Side chains at the interface of a minibinder and an HNH endonuclease domain

The surface covered by this binder consisted mostly of strands, bordered by loops and a little helix. It belonged to an HNH endonuclease 5 domain-containing protein, and it offered leucine, tyrosine and proline side chains among charged ones. The binder was an 84-residue miniprotein that faced this surface with its first two helices.

The target sequence: MNKGYERKELYPIENVLSKILSTSMKKKAEGSVDFDGDGINMASQRYKVFKEKGTVCSSCGLKGLYFAKERSGNARRYHFNLYGLNDEGEEVMMTKDHIVPKSLGGTNELSNYQTMCEPCNMAKGKQI

The starting binder sequence: MSRLELAREQLALLESDPLFAREFIEEVLGARFIAKAGGKGGEAIKAMVKAVVEELPPEVLKEIGREVFRRKIEELEEEERRRR

Computed backbone of the complex, before any changes:
């Protein structure tokens, strides 16, 4: 069963991160930036985490290499996902990770996030 | 997105993003040389590859990257033809 993302294009990291809007601009019209005909919510906190905390996995050092403009099969709006490549050349998604888990009192503030590749994030979850 | 479509998009990105070209070549050469060394000396090999890549002009890095992706795309196209 394939439930993959519908993907349009790949974008240089700086082309995406240079257009981040403050999270205080969450109004739909103010938070949307056009990328080749698609409006994307650039006020989303996830992009600010990548800009402020970096695009490199805090655990293993895997480097993010590009953003992909994509959406899940049911979504109407596109968003960006950040990807690096493993040693086999396969895409590895970069995520935001709570430094202190919410279950232990961690907040959703920027100061409590770090960039982490999906495999490392999943491994961390199992150890809690 | 198919593996062939992804490789074509990565090639397009390489044409427009010198930073991606540099980072991609570093990773590919680093991984290849580490594999050739049987996994030994990984940090020294990564440092050597980084130093070499930093000395290359951006247009040379693009040319290397183009060749890597052209070969990958040809391989994936051949795979698709065999499945027909």
């Amino acid at each position: 069963m394939n439930k993959g993302y519908e993907r349009k294009e790949l974008y240089p990291i700086e082309n995406v991160l240079s257009k981040i809007l403050s999270t205080s601009m969450k109004k739909k019209a103010e938070g949307s930036v056009d990328f080749d005909g698609d409006g994307i919510n650039m006020a989303s906190q996830r992009y600010k985490v990548f800009k402020e905390k970096g695009t490199v996995c805090s655990s293993c050092g895997l480097k993010g290499l590009y953003f992909a403009k994509e959406r899940s099969g049911n979504a109407r709006r596109y968003h960006f996902n950040l990807y690096g490549l493993n040693d086999e050349g396969e895409e590895v998604m970069m995520t935001k990770d709570h430094i202190v888990p919410k279950s232990l009192g961690g907040t959703n503030e920027l100061s409590n996030y770090q960039t982490m590749c999906e495999p490392c994030n999943m491994a961390k979850g199992k150890q809690i | 997105m198919s593996r062939l479509e992804l490789a074509r998009e990565q090639l397009a990105l390489l044409e427009s993003d010198p930073l991606f070209a540099r980072e991609f070549i570093e990773e590919v050469l680093g991984a290849r040389f580490i594999a050739k060394a049987g996994g030994k000396g990984g940090e020294a090999i990564k440092a050597m590859v980084k130093a070499v890549v930093e000395e290359l002009p951006p247009e040379v890095l693009k040319e290397i990257g183009r060749e890597v992706f052209r070969r990958k795309i040809e391989e994936l196209e051949e795979e698709e033809r065999r499945r027909r």

All the structures and effects on binding here came from structure prediction, and none was measured in a laboratory.

At the start, the binder's first helix laid L6, E9, Q10 and L13 across the target. D17 sat in the connecting loop, and the second helix presented F20, E23, F24 and E26. We can follow each design against the best design so far, beginning with that starting sequence.

The first design combined M to E at position 1 with F to T at position 20, and predicted affinity decreased sharply. Binder M1 had rested against target R7, and binder F20 against target L65 and Y66. The mutant could not be placed reliably on the target. Losing an aromatic ring from a hydrophobic patch may have been costly, but the two mutations were not tested separately.

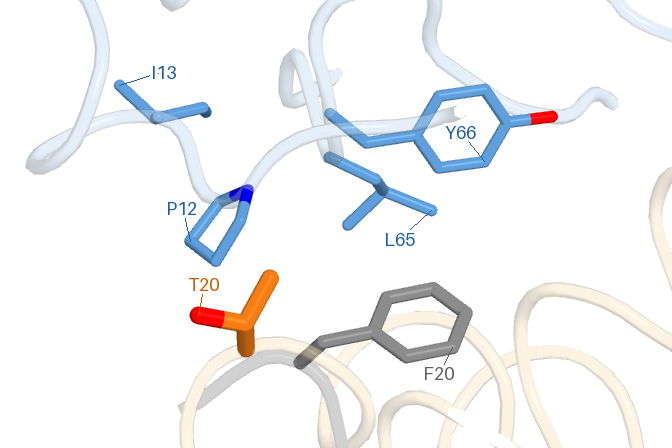
F to T at position 20 on the earlier pose, with the old side chain gray, the new one orange, and target P12, I13, L65 and Y66 blue. The close-ups each come from a single predicted structure, whose polar contacts are dashed; some don't hold up in repeat predictions, and the text doesn't count them.

With A to G at position 31, the modelled interaction became much weaker. This alanine in the second helix had only grazed target D87, and the glycine version had no dependable binding arrangement. So small a contact hardly explained the loss; glycine's flexibility may have destabilized the helix.

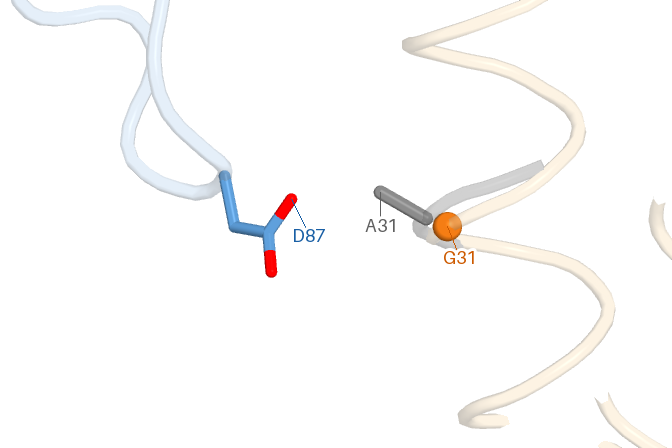
A to G at position 31, overlaid on the earlier pose beside target D87.

Next came Q to E at position 10, which greatly decreased predicted affinity. Binder Q10 had both lain against target Y66 and hydrogen bonded to it, whereas the mutant's placement was uncertain. Glutamate has nearly the same shape, so the problem was probably its charge or the loss of the amide's hydrogen bond donor.

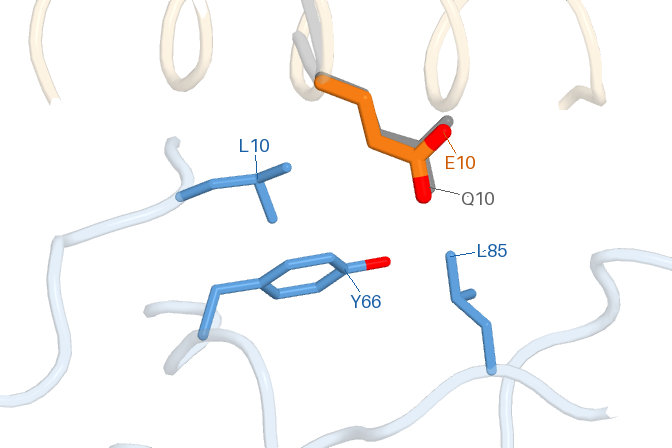
Q to E at position 10 on the earlier pose, with target L10, Y66 and L85.

Q to F at position 10 also made the modelled interaction far weaker, and no trustworthy complex emerged. A phenyl ring could in principle stack on target Y66, but it is bulkier than glutamine and could not have replaced the hydrogen bond.

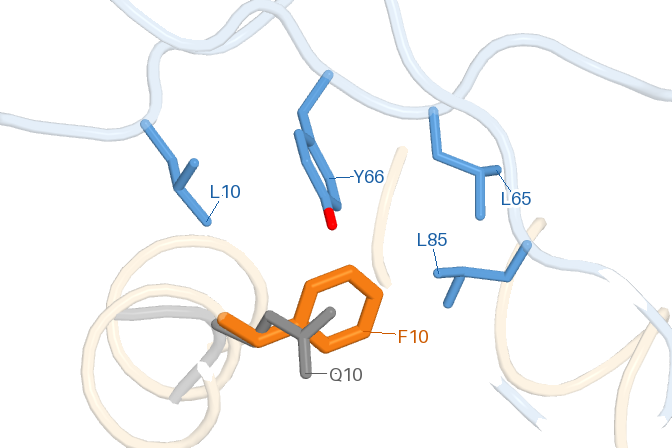
Q to F at position 10 on the earlier pose, near target L10, L65, Y66 and L85.

One helical turn earlier, L to E at position 6 brought a steep decrease in predicted affinity. The leucine had leaned on target E91. The mutant's contacts could not be established, although repulsion between two neighbouring glutamates was a plausible cause.

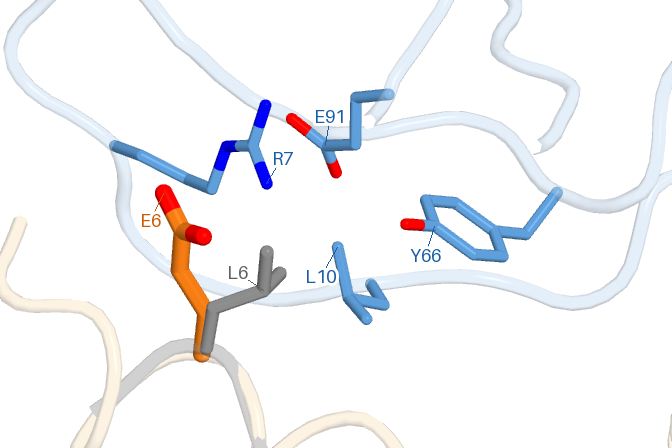
L to E at position 6 on the earlier pose, among target R7, L10, Y66 and E91.

The modelled interaction was likewise much weaker after L to H at position 6, again without a reliable placement. Histidine is usually neutral, so repulsion from target E91 could not be the whole story. Leucine's shape and nonpolar surface may have mattered in both cases.

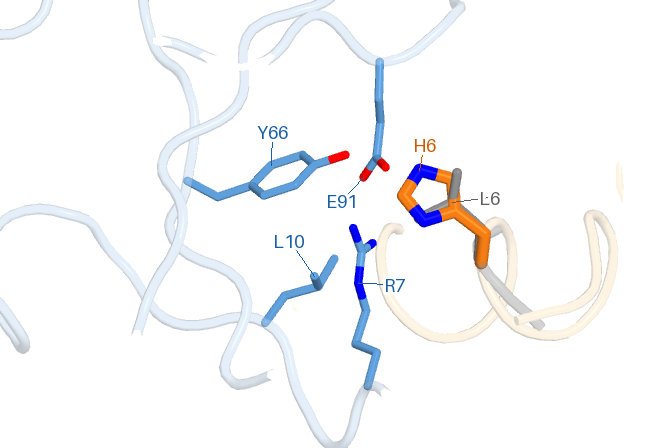
L to H at position 6 on the earlier pose, with target R7, L10, Y66 and E91.

Another design paired Q to V at position 10 with F to M at position 20. Predicted affinity decreased greatly. Both original residues had touched target Y66, and the new binder had no convincing position on the target. The lost hydrogen bond, the lost ring or both could have been responsible.

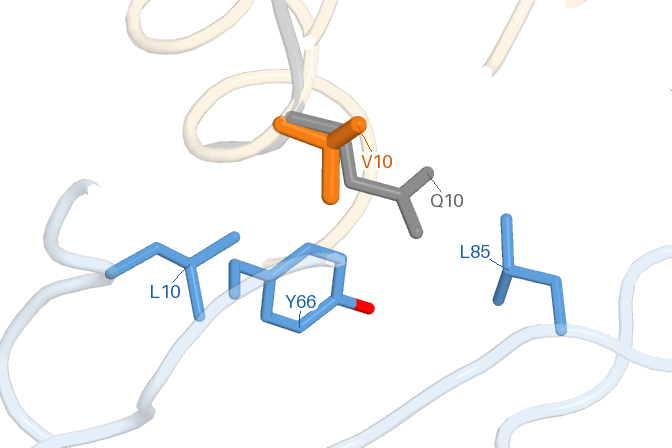
Q to V at position 10 on the earlier pose, beside target L10, Y66 and L85.

In the loop, D to Y at position 17 strengthened the modelled interaction and was carried forward. The aspartate had touched target P12; the larger tyrosine reached N15 as well. The whole binder shifted, forming salt bridges from its E9 to target R7 and from its E27 to target K63, while binder F20 left target L65 and Y66. The gain may therefore have extended beyond the ring itself.

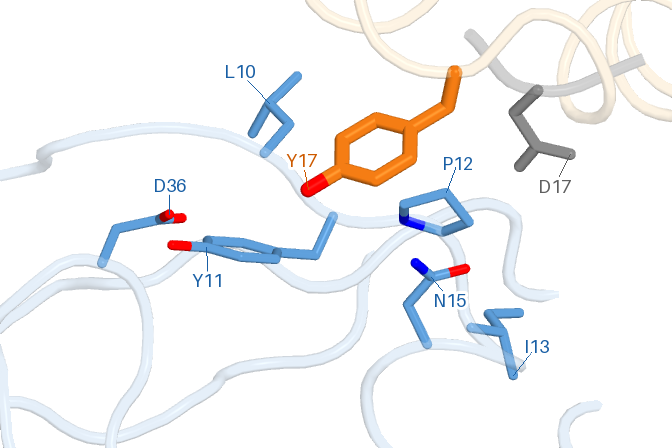
D to Y at position 17, with target residues including P12, I13 and N15.

On that background, E to R at position 9 increased predicted affinity, giving a new best design so far. The binder's glutamate had paired with target R7. Arginine instead formed a salt bridge with the target's own E9 and kept the contact with target L10. That strand offered partners for either charge, and the longer arginine perhaps reached its partner more comfortably. Binder F20 also returned to target L65 and Y66, and binder F24 to target L85.

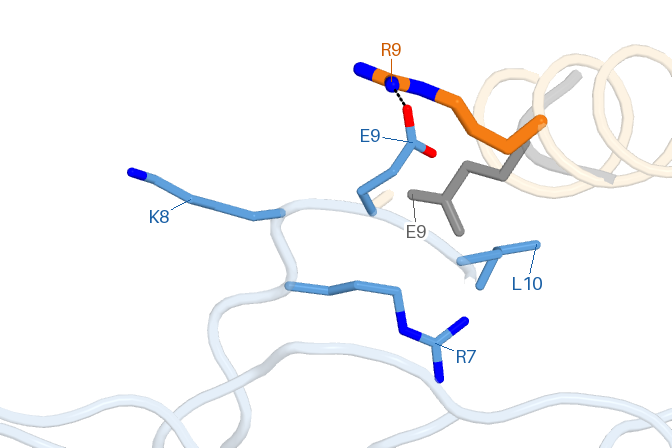
E to R at position 9, facing target R7, K8, E9 and L10.

E to N at position 23 made the modelled interaction stronger, and it too was kept. This second-helix residue gave up a salt bridge with target K63 and settled against target L65. Meanwhile binder L13 met target L10, and binder Y17 hydrogen bonded to the backbone of target I13. A shorter, neutral side chain may have let the binder sit better overall.

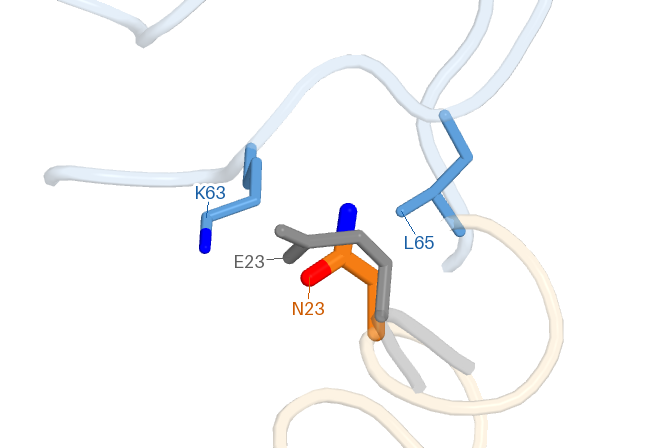
E to N at position 23, beside target K63 and L65.

After E to L at position 27, predicted affinity was essentially unchanged, so the best design so far stood. The leucine exchanged a salt bridge to target K63 for hydrophobic contact with target L85, which binder V28 no longer touched. Binder N23 and E26 took over the bonding to K63. Gains and losses apparently balanced.

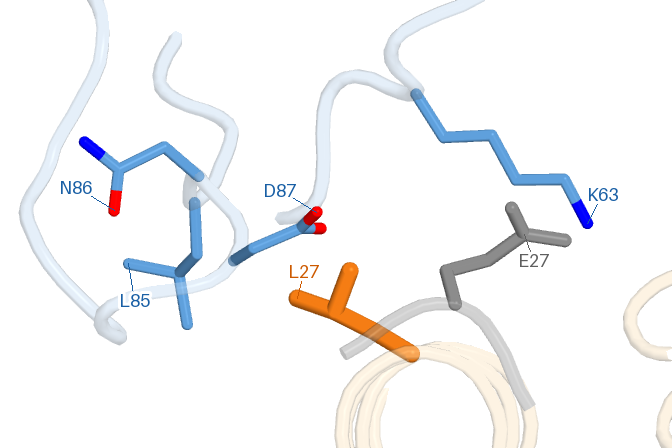
E to L at position 27, with target K63, L85, N86 and D87.

N to V at position 23 left the modelled interaction far weaker. Valine still touched target L65 and added target K63, while binder L13 lost target L10. These modest changes did not explain the size of the loss, though a branched, nonpolar side chain may have been ill suited to a helix beside a lysine.

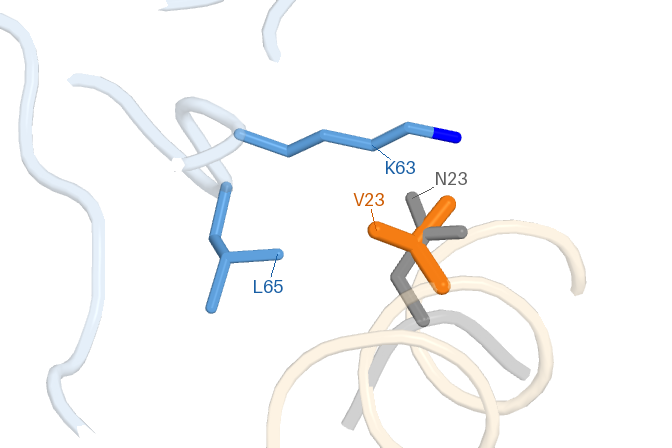
N to V at position 23, near target K63 and L65.

Farther along the second helix, R to M at position 32 decreased predicted affinity sharply. Arginine had hydrogen bonded to the backbone of target D87, and methionine made no lasting contact. Binder Y17 also lost its hydrogen bonds to target I13 and E14. New contacts with target K63 and L65 evidently did not compensate.

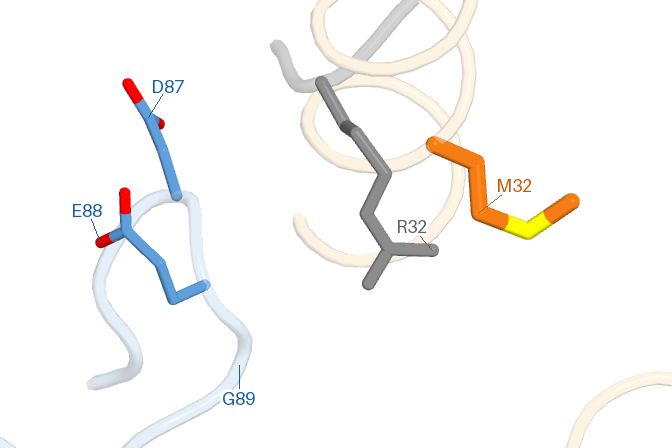
R to M at position 32, next to target D87, E88 and G89.

Back in the first helix, Q to I at position 10 produced a much weaker modelled interaction, with no reliable arrangement to inspect. Isoleucine could not offer target Y66 a side-chain hydrogen bond. Like the earlier replacements here, it suggested a need for glutamine's neutral amide.

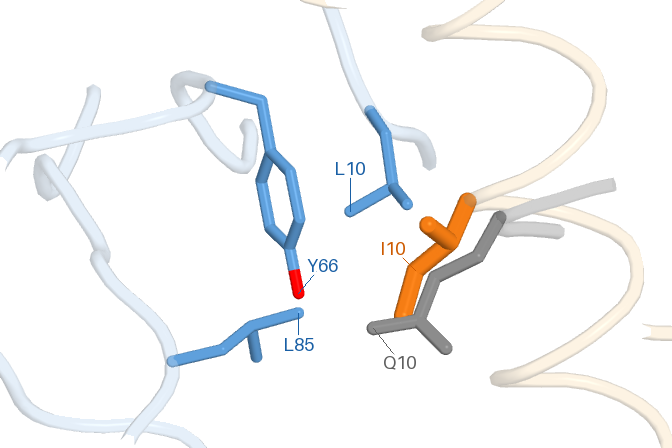
Q to I at position 10 on the earlier pose, with target L10, Y66 and L85.

A large decrease in predicted affinity followed L to A at position 6. The binder moved, and alanine touched target E90 where leucine had touched E91. Binder M1 lost target R7, and binder R9 lost its bonds to target K8 and E9. Leucine's bulk may have helped hold this end of the helix in place.

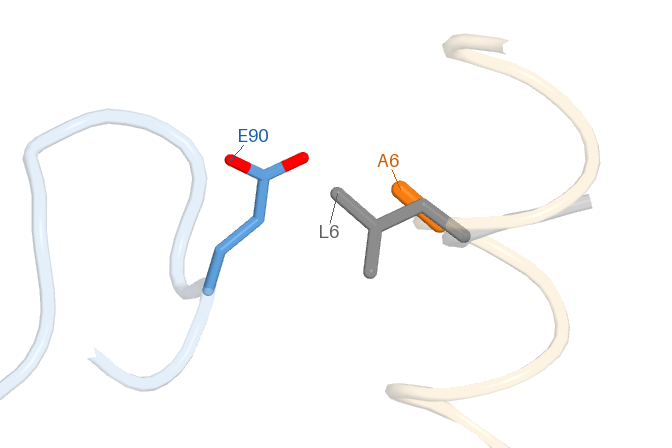
L to A at position 6 near target E90, with the old binder overlaid on the new pose.

R to Y at position 32 weakened the modelled interaction. Like methionine, tyrosine lost the bond to the backbone of target D87 and found no stable partner. Binder E26 replaced E27 at target K63, and binder N23 left target L65. Both mutations here suggested that arginine's long reach to a backbone acceptor was useful.

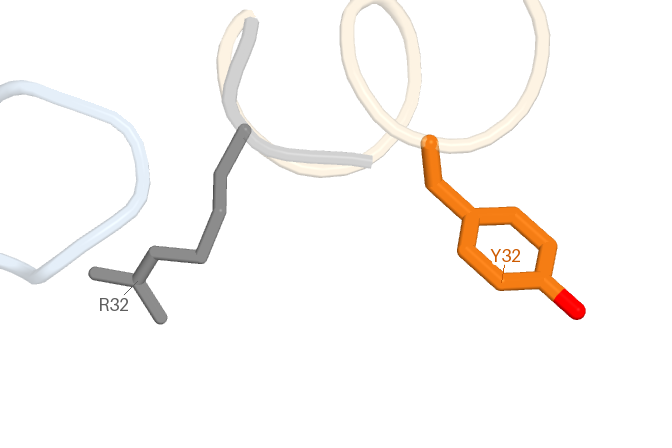
R to Y at position 32, with the old binder on the new pose and no target residue near enough to draw.

Combining Y to D at position 17 with E to L at position 27 increased predicted affinity, and both were kept. The restored aspartate touched only target P12, giving up tyrosine's bonds to I13 and E14. Binder L27 again met target L85, while binder N23 and E26 engaged target K63. Since the leucine alone had made little difference, aspartate seemed preferable to tyrosine in this new setting. The contacts did not reveal why.

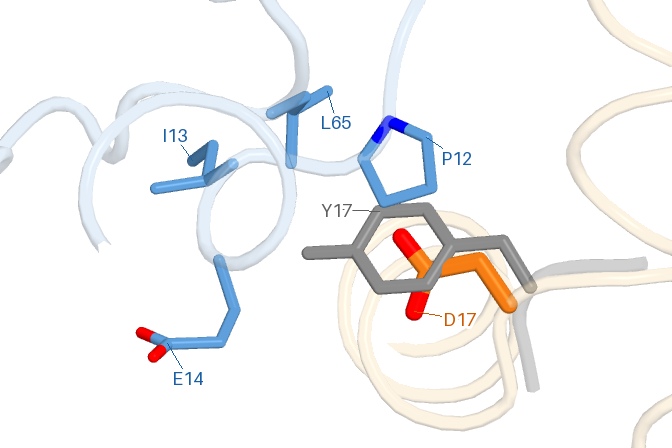
Y to D at position 17, with target P12, I13, E14 and L65.

From there, D to V at position 17 made the modelled interaction much weaker. Both residues touched target P12, so the local contacts offered no explanation. Elsewhere binder K50 approached target K63, a possible repulsion, although binder K46 gained a salt bridge with target D87.

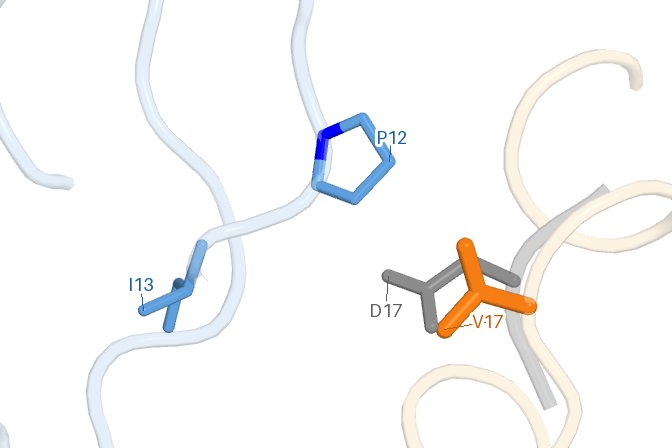
D to V at position 17, beside target P12 and I13.

The best design overall therefore carried E to R at position 9, E to N at position 23 and E to L at position 27, with position 17 back at aspartate. Its predicted affinity was far above that of the start, and its interface was modelled with confidence.

Its sequence: MSRLELARRQLALLESDPLFARNFIELVLGARFIAKAGGKGGEAIKAMVKAVVEELPPEVLKEIGREVFRRKIEELEEEERRRR

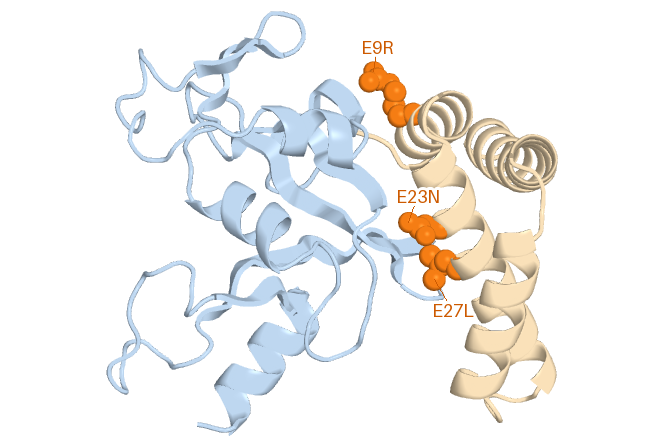
The final complex, with the target pale blue, the binder pale orange and the side chains that differ from the start as orange spheres.

So what did this target want from a binder? On the first helix, the predictions favored leucine at position 6 against target E91, arginine at 9 paired with target E9, and glutamine at 10 bonded to target Y66. On the second, they favored a small polar asparagine at 23, which joined binder E26 in holding target K63. Hydrophobic binder residues L13, F20, F24 and L27 covered target P12, L65, Y66 and L85, although their separate value was not established. The preference at position 17 depended on its surroundings, with aspartate favored alongside L27.

The predictions argued against shrinking binder L6 or making it polar, replacing the amide at 10 with an acid or a hydrophobic group, and placing valine at 17 or 23 or glycine at 31. They also favored keeping arginine at 32, where neither methionine nor tyrosine held on to the target.